Substitutions in a nanobody against a GHKL domain-containing protein

The target, a GHKL domain-containing protein from Bacteroidota: MEMLHLKSQVNPHFFFNTLNNLYGLVEKDPKEAQSLILKLSDLMRYSIYEGQNEWVSLESEIDYLRNFVELHKNRYHKKVDVKFDTTINAEGYRIMPLLLILLVENAFKHGVEKLRDNAFVKMELIADDGHISFSIINNYDKEEEETNEPGGIGISNLKRRLEIGYKKKHDLHISKDDETFTAQLTLHKV

The starting nanobody, numbered sequentially along its chain: QVQLAESGGGLVQPGGSLRLSCSASGGILSVYVMGWYRQAPGKQRELVASIKMIFEGKTNYADSVKGRFTISRDNVEKRVYLEMNNLKPEDTAVYYCNAKTSKDEYWGQGTQVTVSS

Backbone model:
């Protein structure tokens, strides 16, 4: 594990914009601002400490994703429709930390941030029979796409991490139509 | 490894209906799309209908069957169905269940559908 991966786990642009949004929110809705400050603190703690572990609980990774999504929704002046459903059939699932976030960041960066309105992200996580399946779909602006590169830099980073931590024990399917981008990652029992 | 089993084929008169069923087992969480293909004697295997296995289950149909055939899934029974209505002689073929993962493609053994008066 390279120490430089800590840099990709913490996005300074996201944190600065989140802090600016919190500053404005303190006057408008102080209770919500307090809640979001705690969520940002938990997100930072997870990225710095839990992100260095080889494995974390699936529940912790899901909590991280939910906190990230909530902070991201507060960052925008536009409405973003985000849905995240989870179905976990047992306790004790383990996952490589900060893996699923690469797909979530991709959806916001290439979809939500480039759309003027009607942005959506749908996420579904299913853990059953020792396997974890994470699916994400987002709309995007077809006119904003210069190249048809599948996944970009974030997806390439995800593929490298999968070859390290889930060699021969994963499936990643990525597809794109005129309106949406879809990714499905299945992690097999390690 | 995904295992597929078809049922529901048979002989039917023109204008009739049939329902094909495909049960799936094994590594089904890795399957992103399932569907039905058909192959008539002397012809290449062709897509009939497909359904995504995530979210709402977006469907896709061959033009020749739109409005007559409906693909659906049942997550409780772990099955995929093809409802075939207003059947025509040209629908006669062996129908195969298909499932795809990112690296592999799986096929059932096929079930014969014959539309004849």
């Amino acid at each position: 594990m390279e120490m430089l991966h800590l840099k990709s786990q913490v996005n300074p642009h996201f944190f600065f914009n989140t802090l600016n949004n919190l500053y404005g929110l303190v006057e408008k809705d102080p209770k919500e601002a307090q809640s979001l400050i705690l969520k940002l603190s938990d997100l930072m703690r997870y990225s710095i400490y839990e992100g260095q572990n080889e494995w974390v609980s699936l529940e912790s990774e899901i909590d991280y994703l939910r906190n990230f999504v909530e902070l991201h929704k507060n960052r925008y002046h536009k409405k973003v429709d985000v849905k995240f459903d989870t179905t976990i059939n047992a306790e004790g699932y383990r996952i490589m930390p900060l893996l699923l976030i690469l797909l979530v960041e991709n959806a916001f960066k290439h979809g939500v941030e480039k759309l003027r309105d009607n942005a959506f992200v749908k996420m579904e996580l299913i853990a059953d029979d020792g396997h974890i399946s994470f699916s994400i779909i987002n709309n995007y602006d077809k006119e904003e796409e210069e190249t048809n590169e599948p996944g970009g830099i974030g997806i390439s980073n995800l593929k490298r991490r999968l070859e390290i931590g889930y060699k021969k024990k994963h499936d990643l399917h990525i597809s794109k139509d005129d309106e949406t981008f879809t990714a499905q990652l299945t992690l097999h029992k390690v | 490894q995904v295992q597929l089993a078809e049922s529901g084929g048979g002989l039917v008169q023109p204008g009739g209906s049939l329902r094909l069923s495909c049960s799936a087992s094994g590594g089904i969480l890795s399957v992103y799309v399932m569907g039905w293909y058909r192959q008539a004697p002397g012809k290449q295997r062709e897509l009939v209908a497909s359904i995504k296995m995530i979210f709402e289950g977006k469907t896709n149909y061959a033009d020749s069957v739109k409005g007559r055939f409906t693909i659906s899934r049942d997550n409780v029974e772990k099955r995929v169905y093809l409802e075939m209505n207003n059947l025509k002689p040209e629908d006669t073929a062996v129908y195969y269940c298909n499932a795809k993962t990112s690296k592999d493609e799986y096929w059932g053994q096929g079930t014969q559908v014959t539309v004849s008066s």

Every structure and binding effect described here comes from prediction rather than measurement.

Problem: Which better describes the Ser30Tyr/Ser102Asn candidate: a stronger predicted binder than the starting nanobody, or a weaker one?

Solution: A much weaker one, with no reliable binding pose. The nanobody's Ser30 (CDR1) hydrogen-bonds to target Asp171 and His188, while its Ser102 (CDR3) bonds to Asp171 and rests against His173. Larger side chains may crowd these polar sites, though either substitution could be responsible.

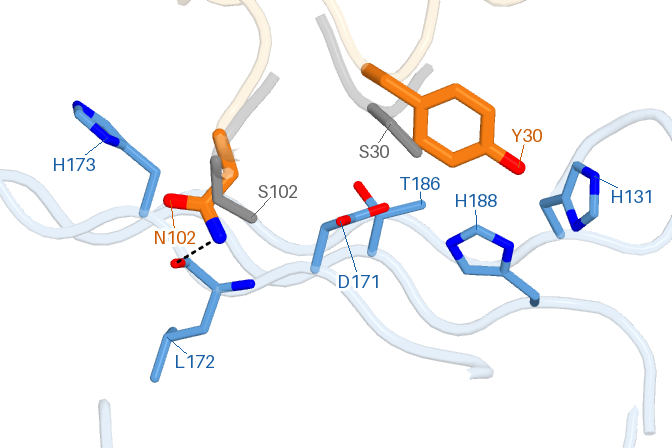
Ser30Tyr and Ser102Asn near target Asp171, His173 and His188, with old side chains gray, new ones orange and target residues blue. These views use one predicted model apiece and draw its polar contacts as dashes; some don't hold up in repeat predictions, and the text doesn't count them.

Problem: Would the Tyr32Glu/Phe55Leu/Thr101Val candidate be expected to bind more weakly than the running best, or more strongly?

Solution: Far more weakly, and its placement is uncertain. Tyr32 (CDR1) lies against target His173, and Phe55 (CDR2) covers target Lys122, Met123, Glu124, Ser135, Ile136 and Ile137. Thr101 (CDR3) only grazes target Asp171. Removing both aromatic rings plausibly costs much of the packing.

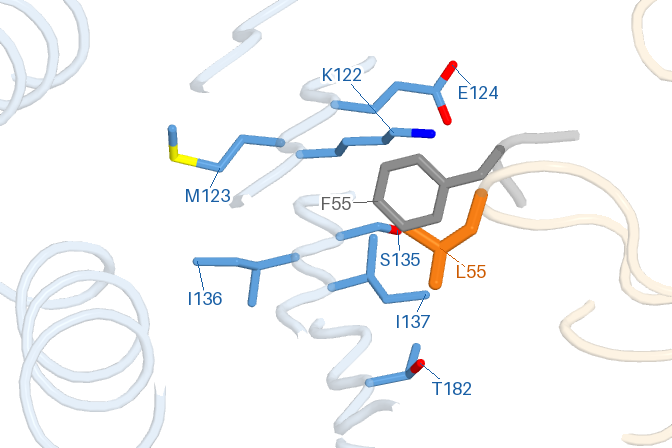
Phe55Leu, overlaid on the earlier pose, near target Lys122, Met123 and Ile137.

Problem: Is Val31Thr/Phe55Thr a neutral change as far as predicted binding goes?

Solution: No, it is highly detrimental, leaving no convincing pose. Val31 (CDR1) merely brushes target Gln184, so suspicion falls on Phe55: a short, polar threonine probably cannot cover the strands beneath that ring.

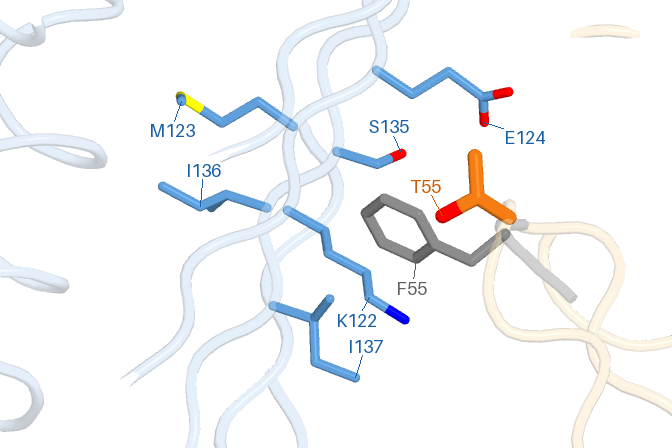
Phe55Thr, overlaid on the earlier pose, near target Glu124, Ser135 and Ile137.

Problem: Is Thr101Tyr/Ser102Thr something I'd regret ordering, going by the predictions?

Solution: Probably; modelled binding gets much worse, and no dependable pose emerges. Both nanobody positions border target Asp171. Threonine keeps Ser102's hydroxyl but adds a methyl group, and tyrosine adds considerable bulk, so CDR3 may no longer fit against this strand.

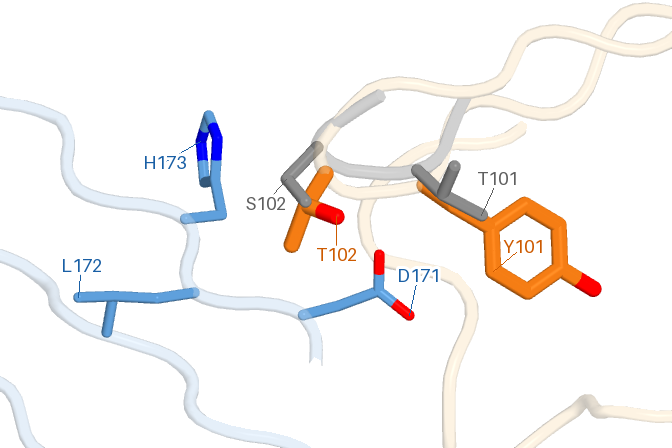
Thr101Tyr and Ser102Thr, overlaid on the earlier pose, near target Asp171, Leu172 and His173.

Problem: Could you tell me whether the Tyr32Asn/Phe55Gly candidate loses or gains predicted affinity relative to the running best?

Solution: It loses a great deal and finds no clear pose. Asparagine offers target His173 less surface than Tyr32 does, and glycine removes Phe55's side chain entirely. Lost packing is the likely cause.

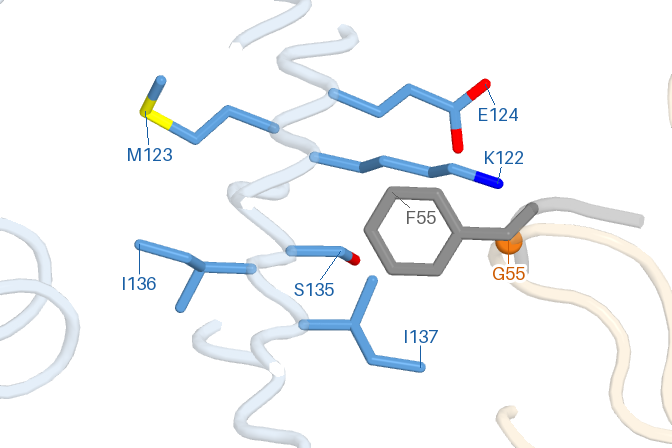
Phe55Gly, overlaid on the earlier pose, near target Lys122, Ser135 and Ile137.

Problem: Which better describes the Leu29Val/Tyr32Asn candidate: a stronger predicted binder than the running best, or a weaker one?

Solution: A far weaker one, which cannot be placed reliably. Leu29 (CDR1) touches target His131 and makes backbone hydrogen bonds to Gln184 and Thr186. Valine shortens that reach while Tyr32 loses its ring. Keeping Phe55 is evidently not enough.

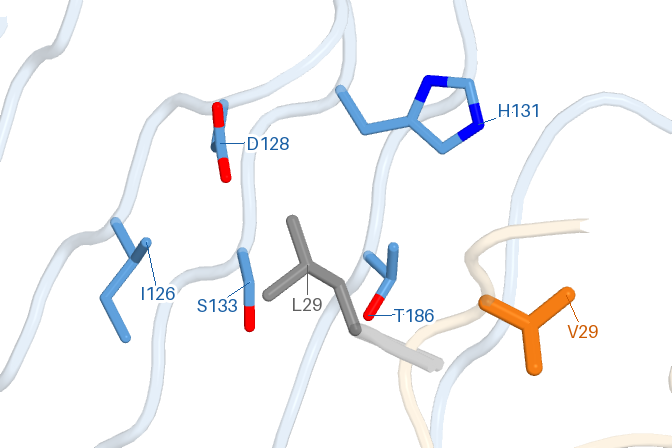
Leu29Val, overlaid on the earlier pose, near target Ile126, His131 and Thr186.

Problem: Would the Val31Tyr/Phe55Asn candidate be expected to bind more weakly than the running best, or more strongly?

Solution: Much more weakly, with an unresolved pose. Asparagine is probably too small and polar to replace Phe55 against target Met123 and Ile137. Tyrosine at 31, near target Gln184, may add crowding of its own.

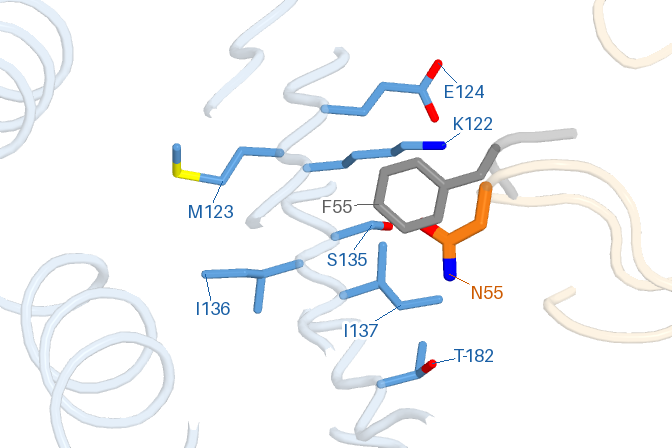
Phe55Asn, overlaid on the earlier pose, near target Met123, Ser135 and Ile137.

Problem: Is Val31Ile/Ile54Arg/Glu56Asp a neutral change as far as predicted binding goes?

Solution: No, it is beneficial, and this candidate becomes the running best. Ile31 gains a backbone hydrogen bond to target Gln184. In CDR2, Ile54 lies against target Ser135 and Gln184; arginine keeps the Ser135 contact and forms a salt bridge with Glu124. The shorter Asp56 gives up Glu56's salt bridge to target Lys122, while nanobody Ser102 adds a backbone bond to Asp171. The new bonds seem to outweigh the loss, but no substitution can be credited alone.

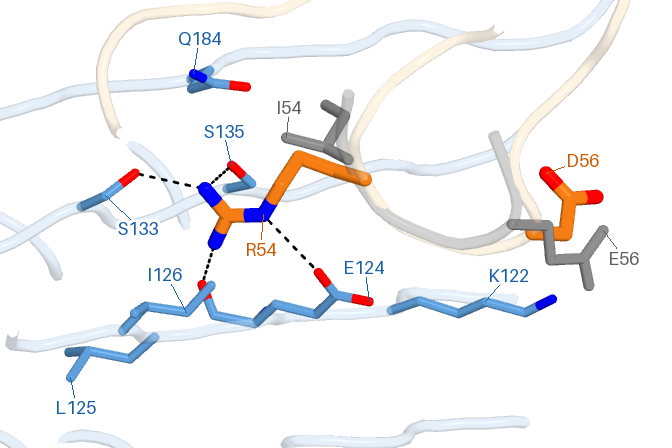
Ile54Arg and Glu56Asp near target Lys122, Glu124 and Ser135.

Problem: Is Val33Leu/Ser102Gly something I'd regret ordering, going by the predictions?

Solution: No, it improves modelled binding, and both substitutions are carried forward. Position 33 (CDR1) has no stable target contact before or after. Gly102 loses serine's side-chain bond to target Asp171 and its contact with His173, but keeps the backbone bond. Nanobody Lys103 gains a backbone bond to Asp171, and Ser30 gains one to target Gln184. Glycine may let CDR3 settle closer to the strand, though Leu33 could also contribute.

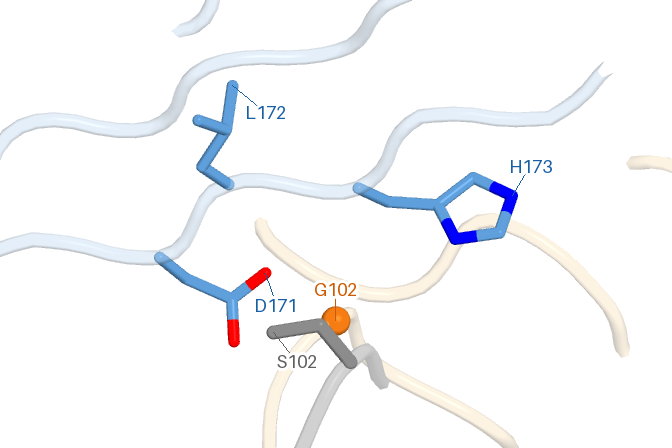
Ser102Gly near target Asp171, Leu172 and His173.

Problem: Could you tell me whether the Ser30Ile/Lys52Ala/Phe55Val candidate loses or gains predicted affinity relative to the running best?

Solution: It loses heavily, and no trustworthy pose remains. Lys52 (CDR2) scarcely reaches target Asp177. The likelier costs are placing a hydrophobic isoleucine beside target Asp171 and shrinking Phe55, which now supplements its packing with a backbone bond to target Glu124.

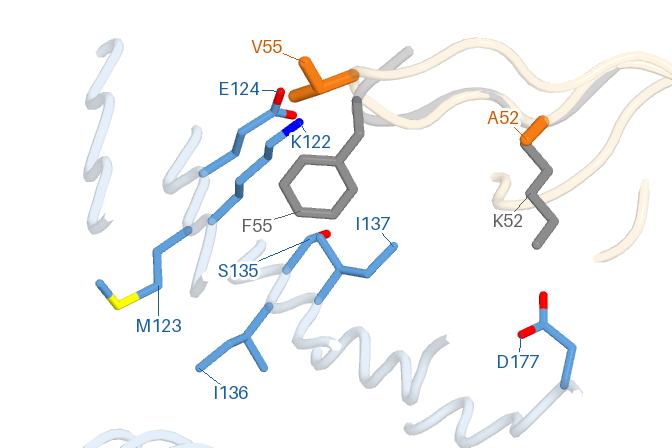
Phe55Val and Lys52Ala, overlaid on the earlier pose, near target Glu124, Ile137 and Asp177.

Problem: Which better describes the Gly27Pro/Met34Val candidate: a stronger predicted binder than the running best, or a weaker one?

Solution: A stronger one, and it takes over as the running best. Neither CDR1 position steadily contacts the target, before or after. Elsewhere, Ser30 regains its bond to target His188, Arg54 packs against target Ile126, and framework Lys78 forms a salt bridge with target Asp128. Proline restricts backbone motion and might help shape the loop, but the contacts do not establish a cause.

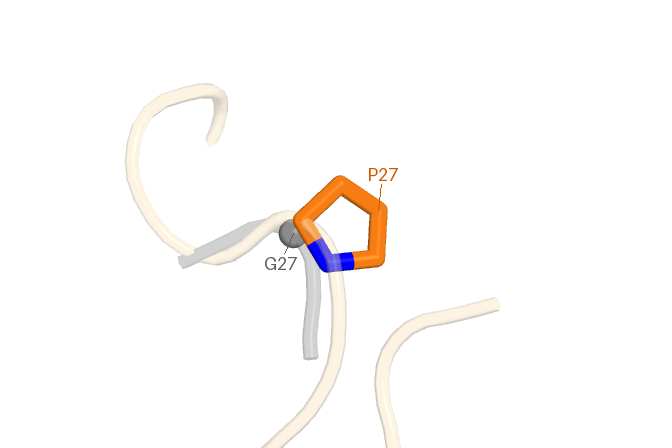
Gly27Pro, with no target residue near enough to draw.

Problem: Would the Ser30Glu/Tyr32Arg candidate be expected to bind more weakly than the running best, or more strongly?

Solution: Far more weakly, although it still adopts a pose. Glu30 keeps serine's contacts and adds a backbone bond to target Gln184, but brings negative charge close to target Asp171. Arg32 still lies against target His173 and now hydrogen-bonds to it. Nanobody Leu29 gains contact with target Asp128, while Lys103 loses its bond to the backbone of target His170. Charge repulsion plausibly outweighs the additions, though losing Tyr32's ring may also matter.

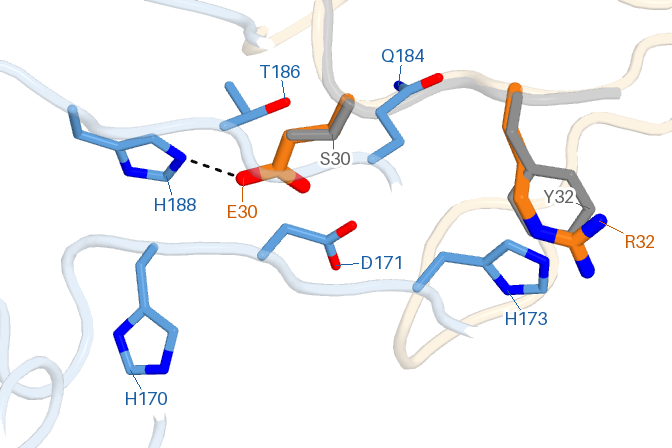
Ser30Glu and Tyr32Arg near target Asp171, His173 and His188.

Problem: Is Tyr32Leu/Phe55His/Lys58Asn a neutral change as far as predicted binding goes?

Solution: No, it is severely detrimental, and the pose becomes uncertain. Lys58 (CDR2) only skims target Asp177, so the aromatic positions are likelier explanations. Leucine lacks Tyr32's flat face for target His173, and histidine's ring is smaller and more polar than Phe55's.

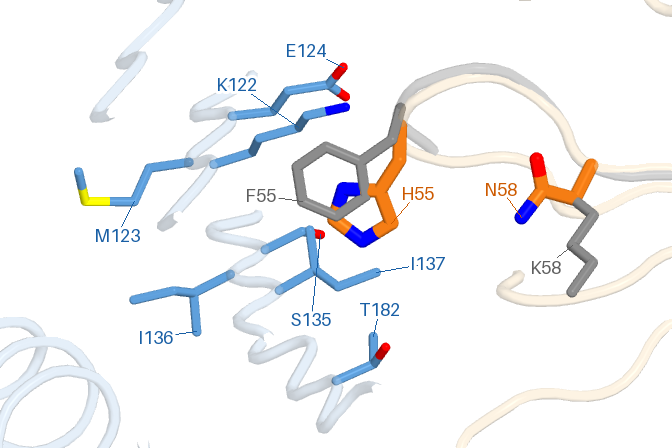
Phe55His and Lys58Asn, overlaid on the earlier pose, with target Lys122, Glu124 and Ile137.

Problem: Is Leu29Glu/Thr101Ala/Gly102Trp something I'd regret ordering, going by the predictions?

Solution: Probably; modelled binding falls sharply, without a credible pose. Leu29 now nestles against target Ile126, His131 and Ser133, where a charge may be unwelcome. Alanine removes the hydroxyl of Thr101, which now bonds to target Asp171, and tryptophan could obstruct Gly102's backbone bond to the same residue.

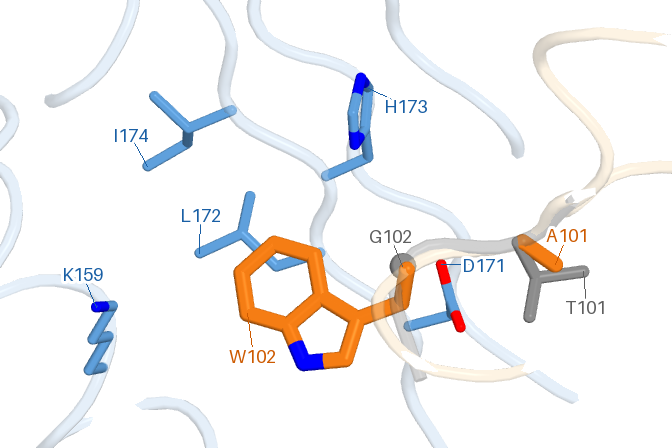
Thr101Ala and Gly102Trp, overlaid on the earlier pose, near target Asp171, Leu172 and His173.

Problem: Could you tell me whether the Ser30Ala/Arg54Ile candidate loses or gains predicted affinity relative to the running best?

Solution: It loses substantially, with no settled pose. Alanine lacks the hydroxyl with which Ser30 can bond to target His188. Arg54 now packs against target Ile126 and Ser135 and bonds to Ser133, which isoleucine's side chain cannot do. The starting nanobody accommodates Ile54, however, so Ser30Ala or the combination may be responsible.

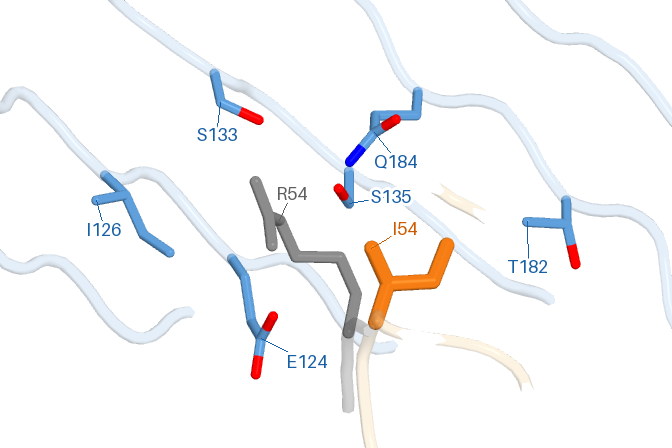
Arg54Ile, overlaid on the earlier pose, near target Ile126, Ser133 and Ser135.

The best design overall carries Gly27Pro, Val31Ile, Val33Leu, Met34Val, Ile54Arg, Glu56Asp and Ser102Gly. It is predicted to bind far better than the start, with moderate confidence in its interface.

Its sequence is: QVQLAESGGGLVQPGGSLRLSCSASGPILSIYLVGWYRQAPGKQRELVASIKMRFDGKTNYADSVKGRFTISRDNVEKRVYLEMNNLKPEDTAVYYCNAKTGKDEYWGQGTQVTVSS

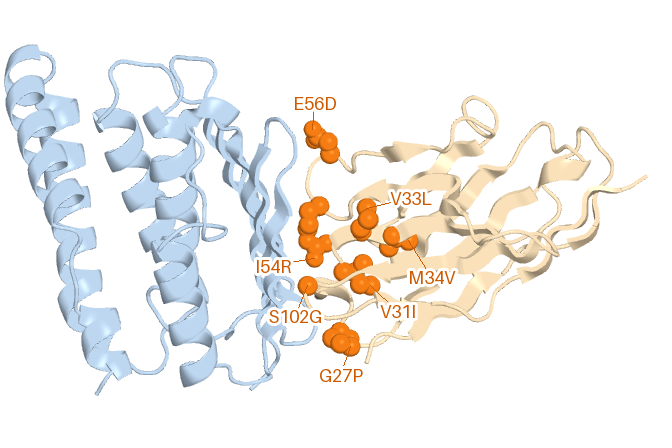
The final complex, with the target pale blue, the nanobody pale orange and the changed side chains as orange spheres.

The predictions favor a binder that combines packing on this target's strands with backbone hydrogen bonds. Aromatic Phe55 covers target Lys122 to Glu124 and Ser135 to Ile137, and Tyr32 meets target His173. Hydrophobic Leu29 and long-reaching Arg54 both contact target Ile126, while the backbones of Leu29 and Ile31 bond to target Gln184. Around target Asp171, small residues are favored: serine at 30, threonine at 101 and glycine at 102, supported by Lys103. Framework Lys78 complements target Asp128.

The predictions argue against replacing either aromatic, shortening or charging Leu29, and putting bulk or negative charge beside target Asp171. Because every candidate combines substitutions, these preferences remain inferences rather than isolated effects.